# Reading a minibinder's interface with an anti-sigma factor antagonist

A serine, at the position where proteins of this family are phosphorylated, marked one edge of the site on this anti-sigma factor antagonist from Bacilli. Beside it ran a mostly helical, hydrophobic surface with a charged rim.

The target sequence: MNLQVDLHEENSVQHFKVVGEIDAFTAPVLREKLSEHPVKEGMKAEIDLSDVEYMDSTGLGVFVGYFKQVKESGGQVKITGLSPRLKRLFDITGLDEVMDIEAHKEDKGGFNDATV

The starting minibinder, 94 residues long: GSERRRRVRKLLKRAQRLISRIRKYIREAVDIDDSPEVEALIQELISALIKFAEPLESSGGESISEKVIAEFIIKVMRPAFRLKTFLREAREAQ

Structure prediction before any mutation:
């Protein structure tokens, strides 16, 4: 099981790109990568999951914890690129009502309203 | 037969009401405060919800066994109650 997390900052937004599988074995790596940047007042984070092929409850819990920390500091977390299967995990748990989950047309490319 | 199907439907309805409550508790807990104890409770409930939803989605609920439903209810009762209690206490403490 492999997990790769790439981070870059652009326009004061922390962009996390996650690749691979998120489970109990890889979740500690994900948690550690998200924690590498201190949560600061008004922080904006975007987490791209478009290349995540599998996620279980442990992985979802990592995102819940991160979301709580950022929101408590007045920041925002946006999750993008969810496959239909991953989106169902957020729906099943009701977390799609709490977290900022972007529509698929904003997953990559960055154009609003257009699927360019 | 029909008696078994009726009992399964009653258990499933109980589980569905419990799921609705658990989703509400999770939503409220995520918005209020960050605590290791609360985070662990949320994790337990998320795990149970996902595991229970898999057989529900694949079968539409018709062929889900009584045992699977009962195991779900038993697994979530204590963490759901603990989370509800935490939310009540947090609300009273402001």
């Amino acid at each position: 099981m492999n997990l790769q997390v790439d981070l870059h900052e652009e326009n004061s937004v922390q962009h996390f790109k996650v690749v691979g599988e998120i489970d109990a074995f890889t979740a500690p790596v994900l948690r550690e990568k998200l924690s590498e940047h201190p949560v600061k007042e008004g922080m904006k984070a975007e987490i791209d999951l478009s290349d995540v092929e599998y996620m279980d409850s442990t992985g979802l819990g990592v995102f819940v914890g991160y979301f709580k920390q950022v929101k408590e500091s007045g920041g925002q977390v946006k999750i993008t690129g969810l496959s239909p299967r991953l989106k169902r995990l957020f729906d099943i748990t009701g977390l799609d009502e709490v977290m900022d989950i972007e529509a698929h047309k904003e997953d990559k490319g960055g154009f609003n309203d257009a699927t360019v | 037969g029909s008696e078994r199907r009726r009992r399964v439907r009653k258990l499933l309805k109980r589980a569905q009401r419990l799921i609705s409550r658990i989703r509400k508790y999770i939503r409220e807990a995520v918005d209020i405060d960050d605590s290791p104890e609360v985070e662990a409770l949320i994790q337990e409930l998320i795990s149970a919800l996902i595991k229970f939803a898999e057989p529900l989605e694949s079968s539409g609920g018709e062929s889900i066994s009584e045992k699977v439903i009962a195991e779900f209810i038993i697994k979530v009762m204590r963490p759901a109650f603990r989370l509800k209690t935490f939310l009540r206490e947090a609300r009273e403490a402001q």

All structures and outcomes here were computed, and none was checked at the bench.

The binder's first helix set Arg23 against the target's Ile92 to Gly94, and Val30 against its Phe67, Lys68 and Val98. Binder Arg27 and Asp31 formed salt bridges with target Glu97 and Lys71, respectively. From the binder's second helix, Ile46, Leu49 and Ile50 gathered around target Thr93. Each trial made replacements in the best binder so far, the parent.

## Trial 1: R27W and S35P

The way I saw it, R27W with S35P was a large loss for predicted binding. In the binder's first helix, Arg27 had paired with target Glu97 and leaned on Val98, while loop residue Ser35 had no lasting contact. The variant could not be placed reliably. I suspected the missing charge, but the proline might also have contributed.

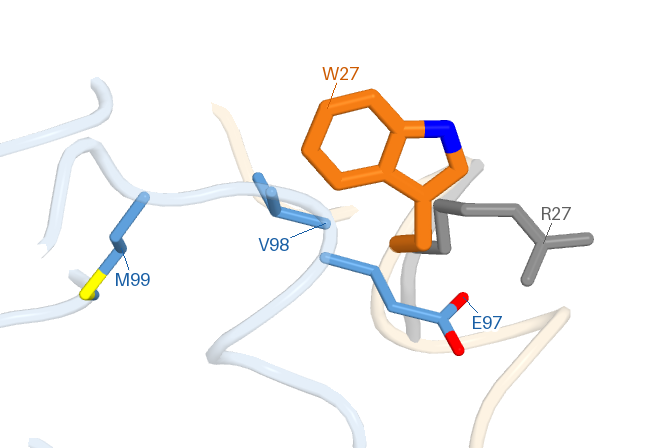
R27W overlaid on the parent's pose, with the old side chain gray, the new one orange, and target Glu97, Val98 and Met99 blue. Dashes in these pictures mark polar contacts in a single prediction; the discussion ignores those that don't recur across predictions.

## Trial 2: R27F

With R27F engineered into this binder, the target was predicted to find it a far looser partner. No trustworthy arrangement emerged, and here a single replacement was responsible. Phenylalanine offered carbon for target Val98 but no charge for Glu97, which suggested that the salt bridge mattered.

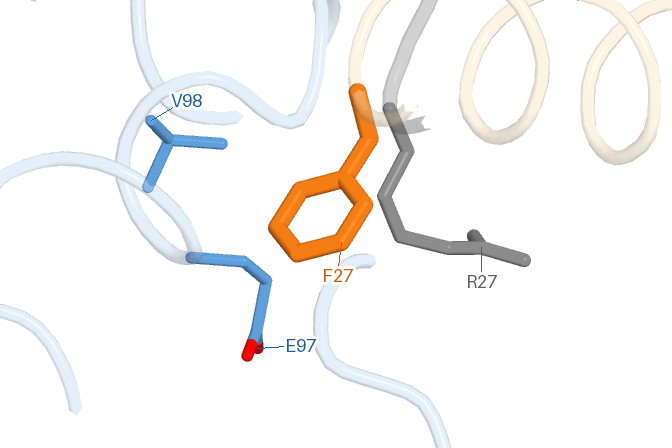
R27F beside target Glu97 and Val98.

## Trial 3: R23F and S35N

R23F with S35N: a far worse binder in prediction. Arg23, in the binder's first helix, had lain along target Ile92, Thr93 and Gly94 and hydrogen-bonded to the Ile92 backbone. A phenyl ring could not donate that bond, a plausible reason for the variant's uncertain placement, although the loop replacement was not tested separately.

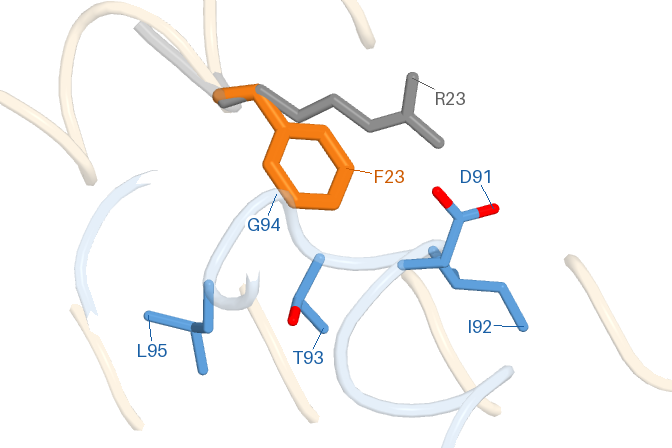
R23F overlaid on the parent's pose, near target Asp91 through Leu95.

## Trial 4: L49F

My reading of the prediction was that L49F greatly weakened binding. Leu49, in the binder's second helix, had rested against target Thr93, and with phenylalanine there the complex was no longer well defined. Both side chains were hydrophobic, so I suspected shape.

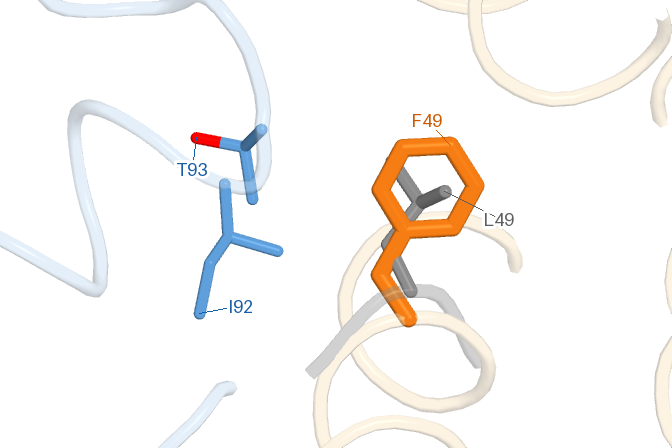
L49F overlaid on the parent's pose, beside target Ile92 and Thr93.

## Trial 5: R23L and E39Q

R23L and E39Q against this target: strongly unfavorable, as modelled. The binder found no convincing position. Its Glu39, in the second helix, had lacked a regular partner, whereas leucine, like phenylalanine, could not reproduce Arg23's bond to the target's Ile92 backbone. That pointed toward the arginine, though neither trial isolated it.

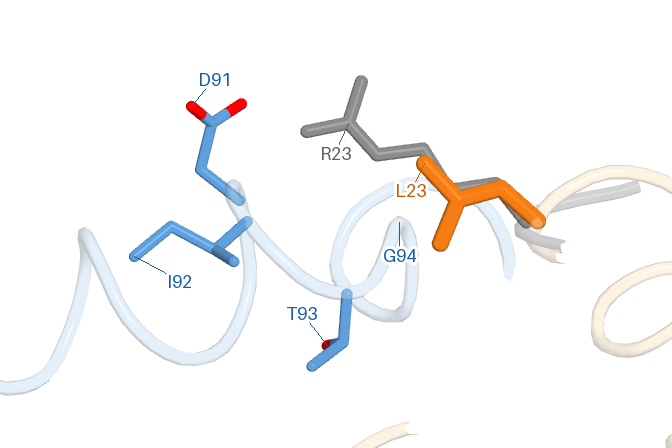
R23L overlaid on the parent's pose, near target Asp91 through Gly94.

## Trial 6: Q16R and I46M

As I saw it, Q16R with I46M was a gain for predicted binding. Binder position 16, in the first helix, held no persistent contact before or after. In the second helix, Ile46 had touched target Ser57, Leu60 and Thr93, and Met46 kept Leu60 and Thr93. Flexible, unbranched methionine may have settled more comfortably there, but the credit belonged to the pair. Both were carried forward in the new parent.

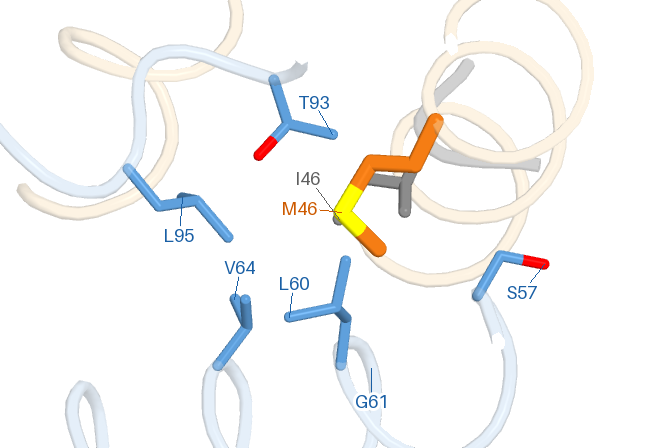
I46M among target Ser57, Leu60, Val64 and Thr93.

## Trial 7: D33P

With D33P built in, the target was expected to find the binder a tighter partner. This binder loop position only grazed target Lys68, before and after. Elsewhere, binder Arg27 reached target Gly94, and the backbone of binder Ala29 bonded to Lys68. Binder Asp34 and Glu57 lost their salt bridges to target Lys68 and Arg88, and Gln43 its bond to the target's Ser57 backbone. Proline perhaps stiffened the loop in a useful shape. This variant became the parent.

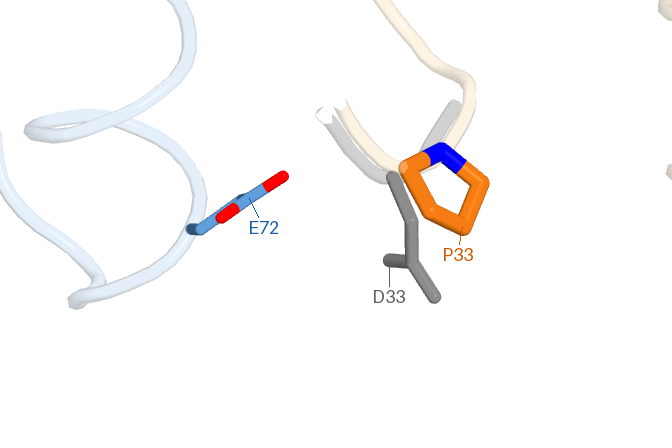
D33P with target Glu72.

## Trial 8: L49F

L49F on the new parent: a far worse binder by prediction. Phe49 touched target Ile92 as well as Thr93, but its binder neighbor Ile50 came away from target Ser57 and Thr93. Despite some new contacts elsewhere, the ring appeared to unsettle the second helix's packing.

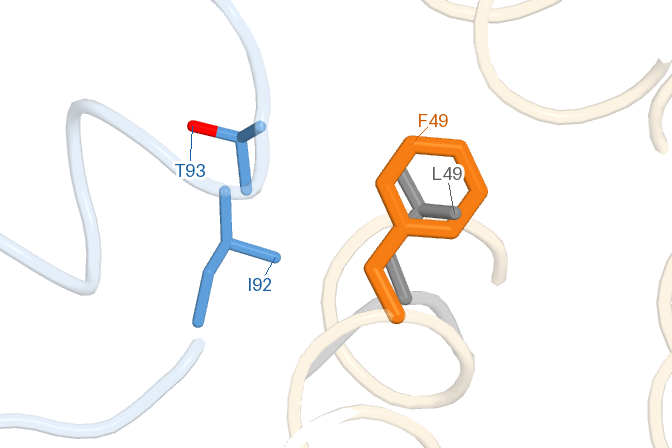
L49F beside target Ile92 and Thr93.

## Trial 9: V30W and Q43E

My guess from the modelling was that V30W with Q43E sharply weakened binding. Binder Val30 had touched target Phe67; tryptophan also spread across Val64, Lys68, Lys71, Val98 and Met99. In the second helix, binder Glu43 kept glutamine's hydrogen bond to target Thr58 but dropped the one to Ser57. Binder Ile26 and Arg27 lost packing, so the indole may have propped up the first helix, though the new charge could also have hurt.

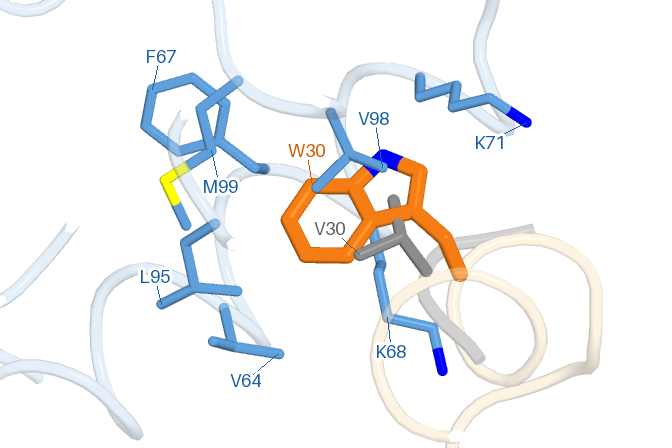
V30W among target Val64, Phe67, Lys68, Lys71 and Val98.

## Trial 10: R27Y

R27Y at this interface: predicted to be unfavorable. Tyrosine stayed against target Glu97 and Val98 but gave up arginine's salt bridge and its contact with Gly94. Binder Ile26 also left target Leu95. A restored salt bridge from binder Asp34 to target Lys68 apparently did not compensate.

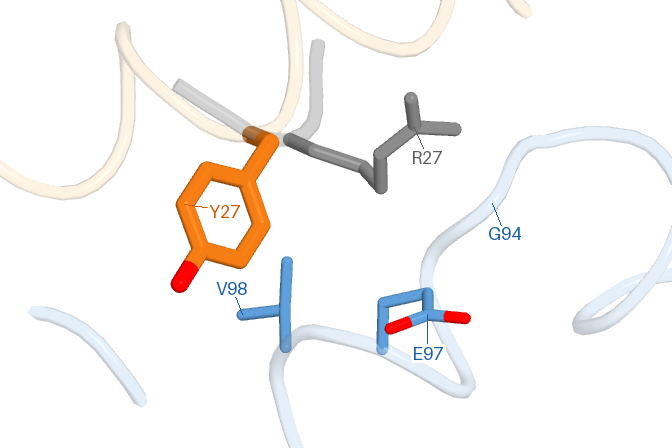
R27Y beside target Gly94, Glu97 and Val98.

## Trial 11: R27W

To my eye, R27W alone was a large loss for computed binding. Tryptophan abandoned target Gly94 and Glu97 to lie among Val64, Phe67, Lys68, Leu95 and Val98, its backbone bonding to Lys68. The whole binder shifted. With every aromatic tried here faring badly, I inferred that arginine's charge pairing helped hold the first helix in register.

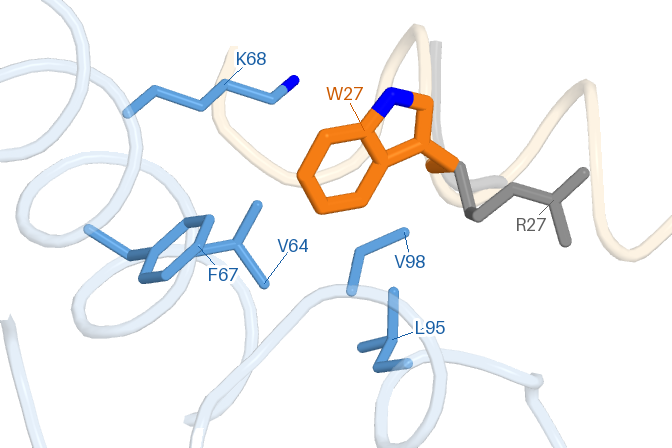
R27W with the parent overlaid on the new pose, near target Val64, Phe67, Lys68, Leu95 and Val98.

## Trial 12: I26Y

Given I26Y, the binder was predicted to make a much looser partner for the target. Ile26, in its first helix, had met target Leu95; tyrosine met Thr93 instead, and binder Arg27 lost its packing against target Gly94 and Glu97. The space probably suited a compact hydrophobic side chain.

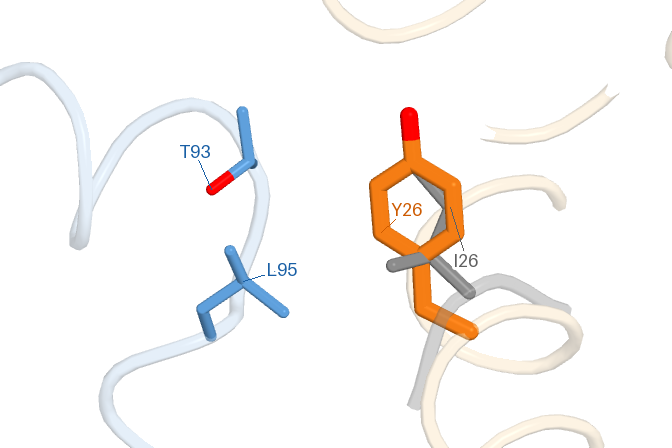
I26Y beside target Thr93 and Leu95.

## Trial 13: D34T

D34T: essentially no change in predicted binding. Asp34, in the binder's loop, had rested on target Lys68, while threonine merely brushed Lys68 and Glu72. Binder Arg23 picked up contacts with target Asp91 through Thr93 without evident net benefit, and the parent was retained.

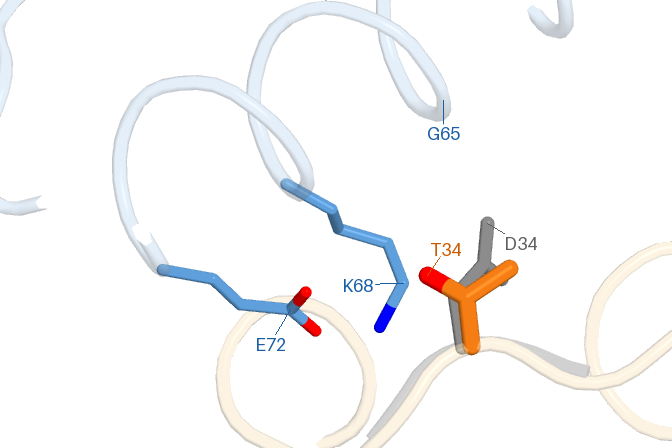
D34T near target Gly65, Lys68 and Glu72.

## Trial 14: I26Q and D31E

I took the prediction to mean that I26Q with D31E greatly weakened binding. There was no dependable complex to inspect. Glutamine put a polar amide where binder Ile26 had met target Leu95, and glutamate lengthened the acid that had paired with target Lys71. Either could have disturbed the first helix's fit.

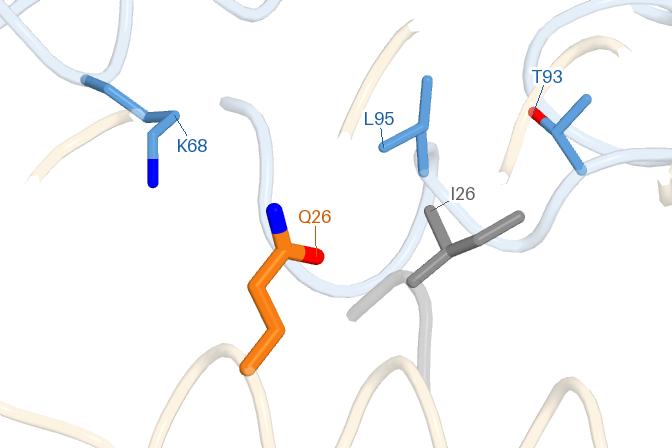
I26Q overlaid on the parent's pose, near target Lys68, Thr93 and Leu95.

## Trial 15: L49I

L49I against this target: unfavorable, as computed. The side chain moved from target Thr93 to Ile92, and binder Glu57 regained its salt bridge with target Arg88. Since even an isomer fell short, leucine's particular branching seemed to count.

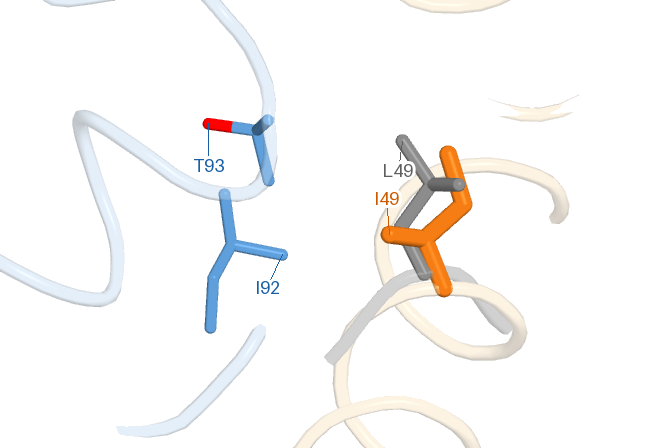
L49I beside target Ile92 and Thr93.

## Trial 16: E3A and D34P

The way I read it, E3A with D34P was a non-event for predicted binding. Binder position 3, early in the first helix, had no settled contact in either form, and Pro34 lay against target Lys68 as aspartate had. Neither acid seemed necessary, and the parent stayed.

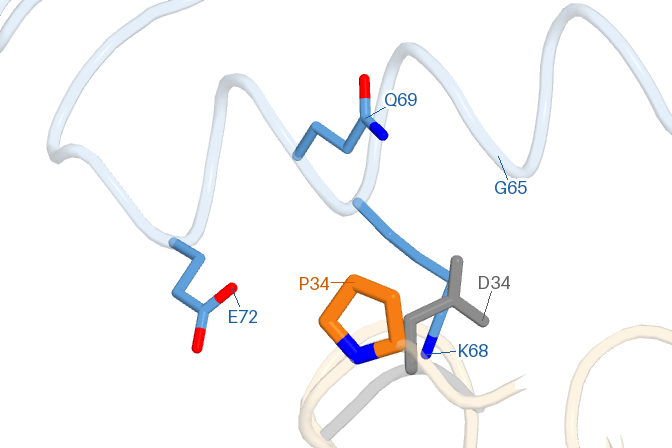
D34P near target Gly65, Lys68, Gln69 and Glu72.

## Trial 17: P33I

With P33I in the binder, the target was expected to find it a looser partner. Where proline had skimmed target Lys68, isoleucine pressed against it and made a backbone hydrogen bond. However, binder Ala29 and Ile32 lost their own backbone bonds to that lysine. This fitted the idea that proline helped by positioning its neighbors.

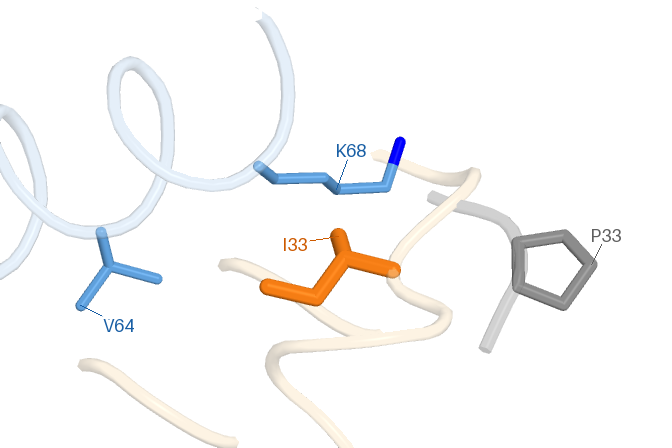
P33I with the parent overlaid on the new pose, near target Val64 and Lys68.

## Trial 18: D34S and M46T

D34S with M46T: a worse binder, as modelled. In this parent, Met46 spanned target Leu60, Val64 and Thr93, whereas the shorter threonine reached only Thr93. Binder Ser34 scarcely met target Lys68. Other replacements at 34 had been tolerated, so I suspected the lost methionine, without proof.

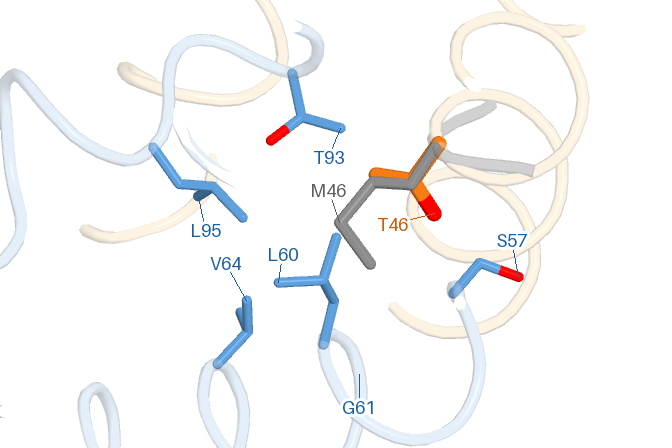
M46T among target Leu60, Val64, Thr93 and Leu95.

## Trial 19: E39S

My guess from the prediction was that E39S left binding about unchanged. Neither side chain engaged the target consistently from this second-helix position. Binder Arg23 gained contacts with target Asp91 through Thr93 while binder Leu49 lost Thr93, so that contact alone could hardly explain the preference for leucine. The parent was kept.

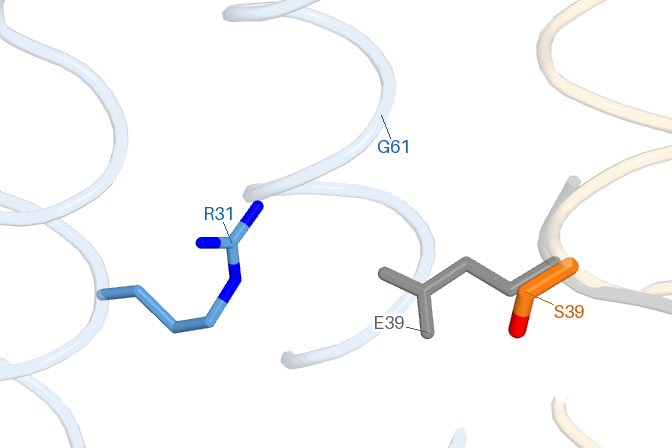
E39S with target Arg31 and Gly61.

## What the predictions favored

The best design came from trial 7 and carried Q16R, D33P and I46M. It was predicted to bind far better than the start, with a confidently modelled interface.

Its sequence: GSERRRRVRKLLKRARRLISRIRKYIREAVDIPDSPEVEALIQELMSALIKFAEPLESSGGESISEKVIAEFIIKVMRPAFRLKTFLREAREAQ

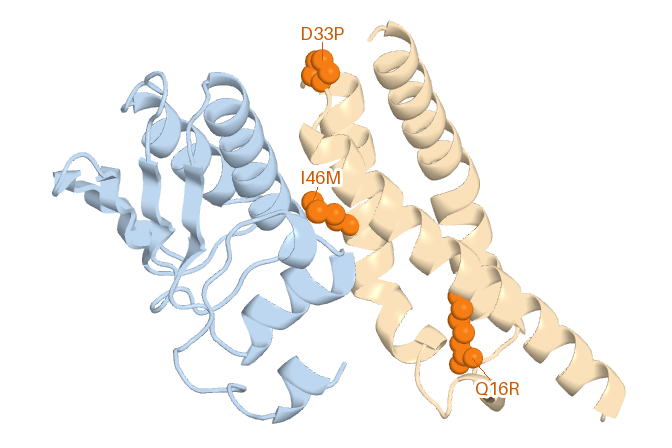
The final complex, with the target pale blue, the binder pale orange, and the Q16R, D33P and I46M side chains as orange spheres.

On the binder's first helix, the predictions favored arginine at 27 to pair with target Glu97 and, less certainly, at 23 to bond with the target's Ile92 backbone. Compact hydrophobic residues at 26 and 30 met target Leu95 and Phe67, and an aspartate at 31 paired with target Lys71.

On the second helix, they favored a long, flexible hydrophobic residue at 46 across target Leu60, Val64 and Thr93, although that position never changed alone, and leucine at 49. Binder Ile50 covered target Ser57, Leu89 and Thr93. At the edges, binder Gln43 bonded to target Ser57 and Thr58, and binder Glu54 paired with target Arg88.

In the binder's loop, they favored proline at 33, with the nearby backbone presented to target Lys68, while positions 3, 34 and 39 tolerated change. They disfavored aromatic rings at 26, 27 and 49, and possibly at 23 and 30: even when a ring touched more of the target, neighboring residues lost contacts and predicted binding fell.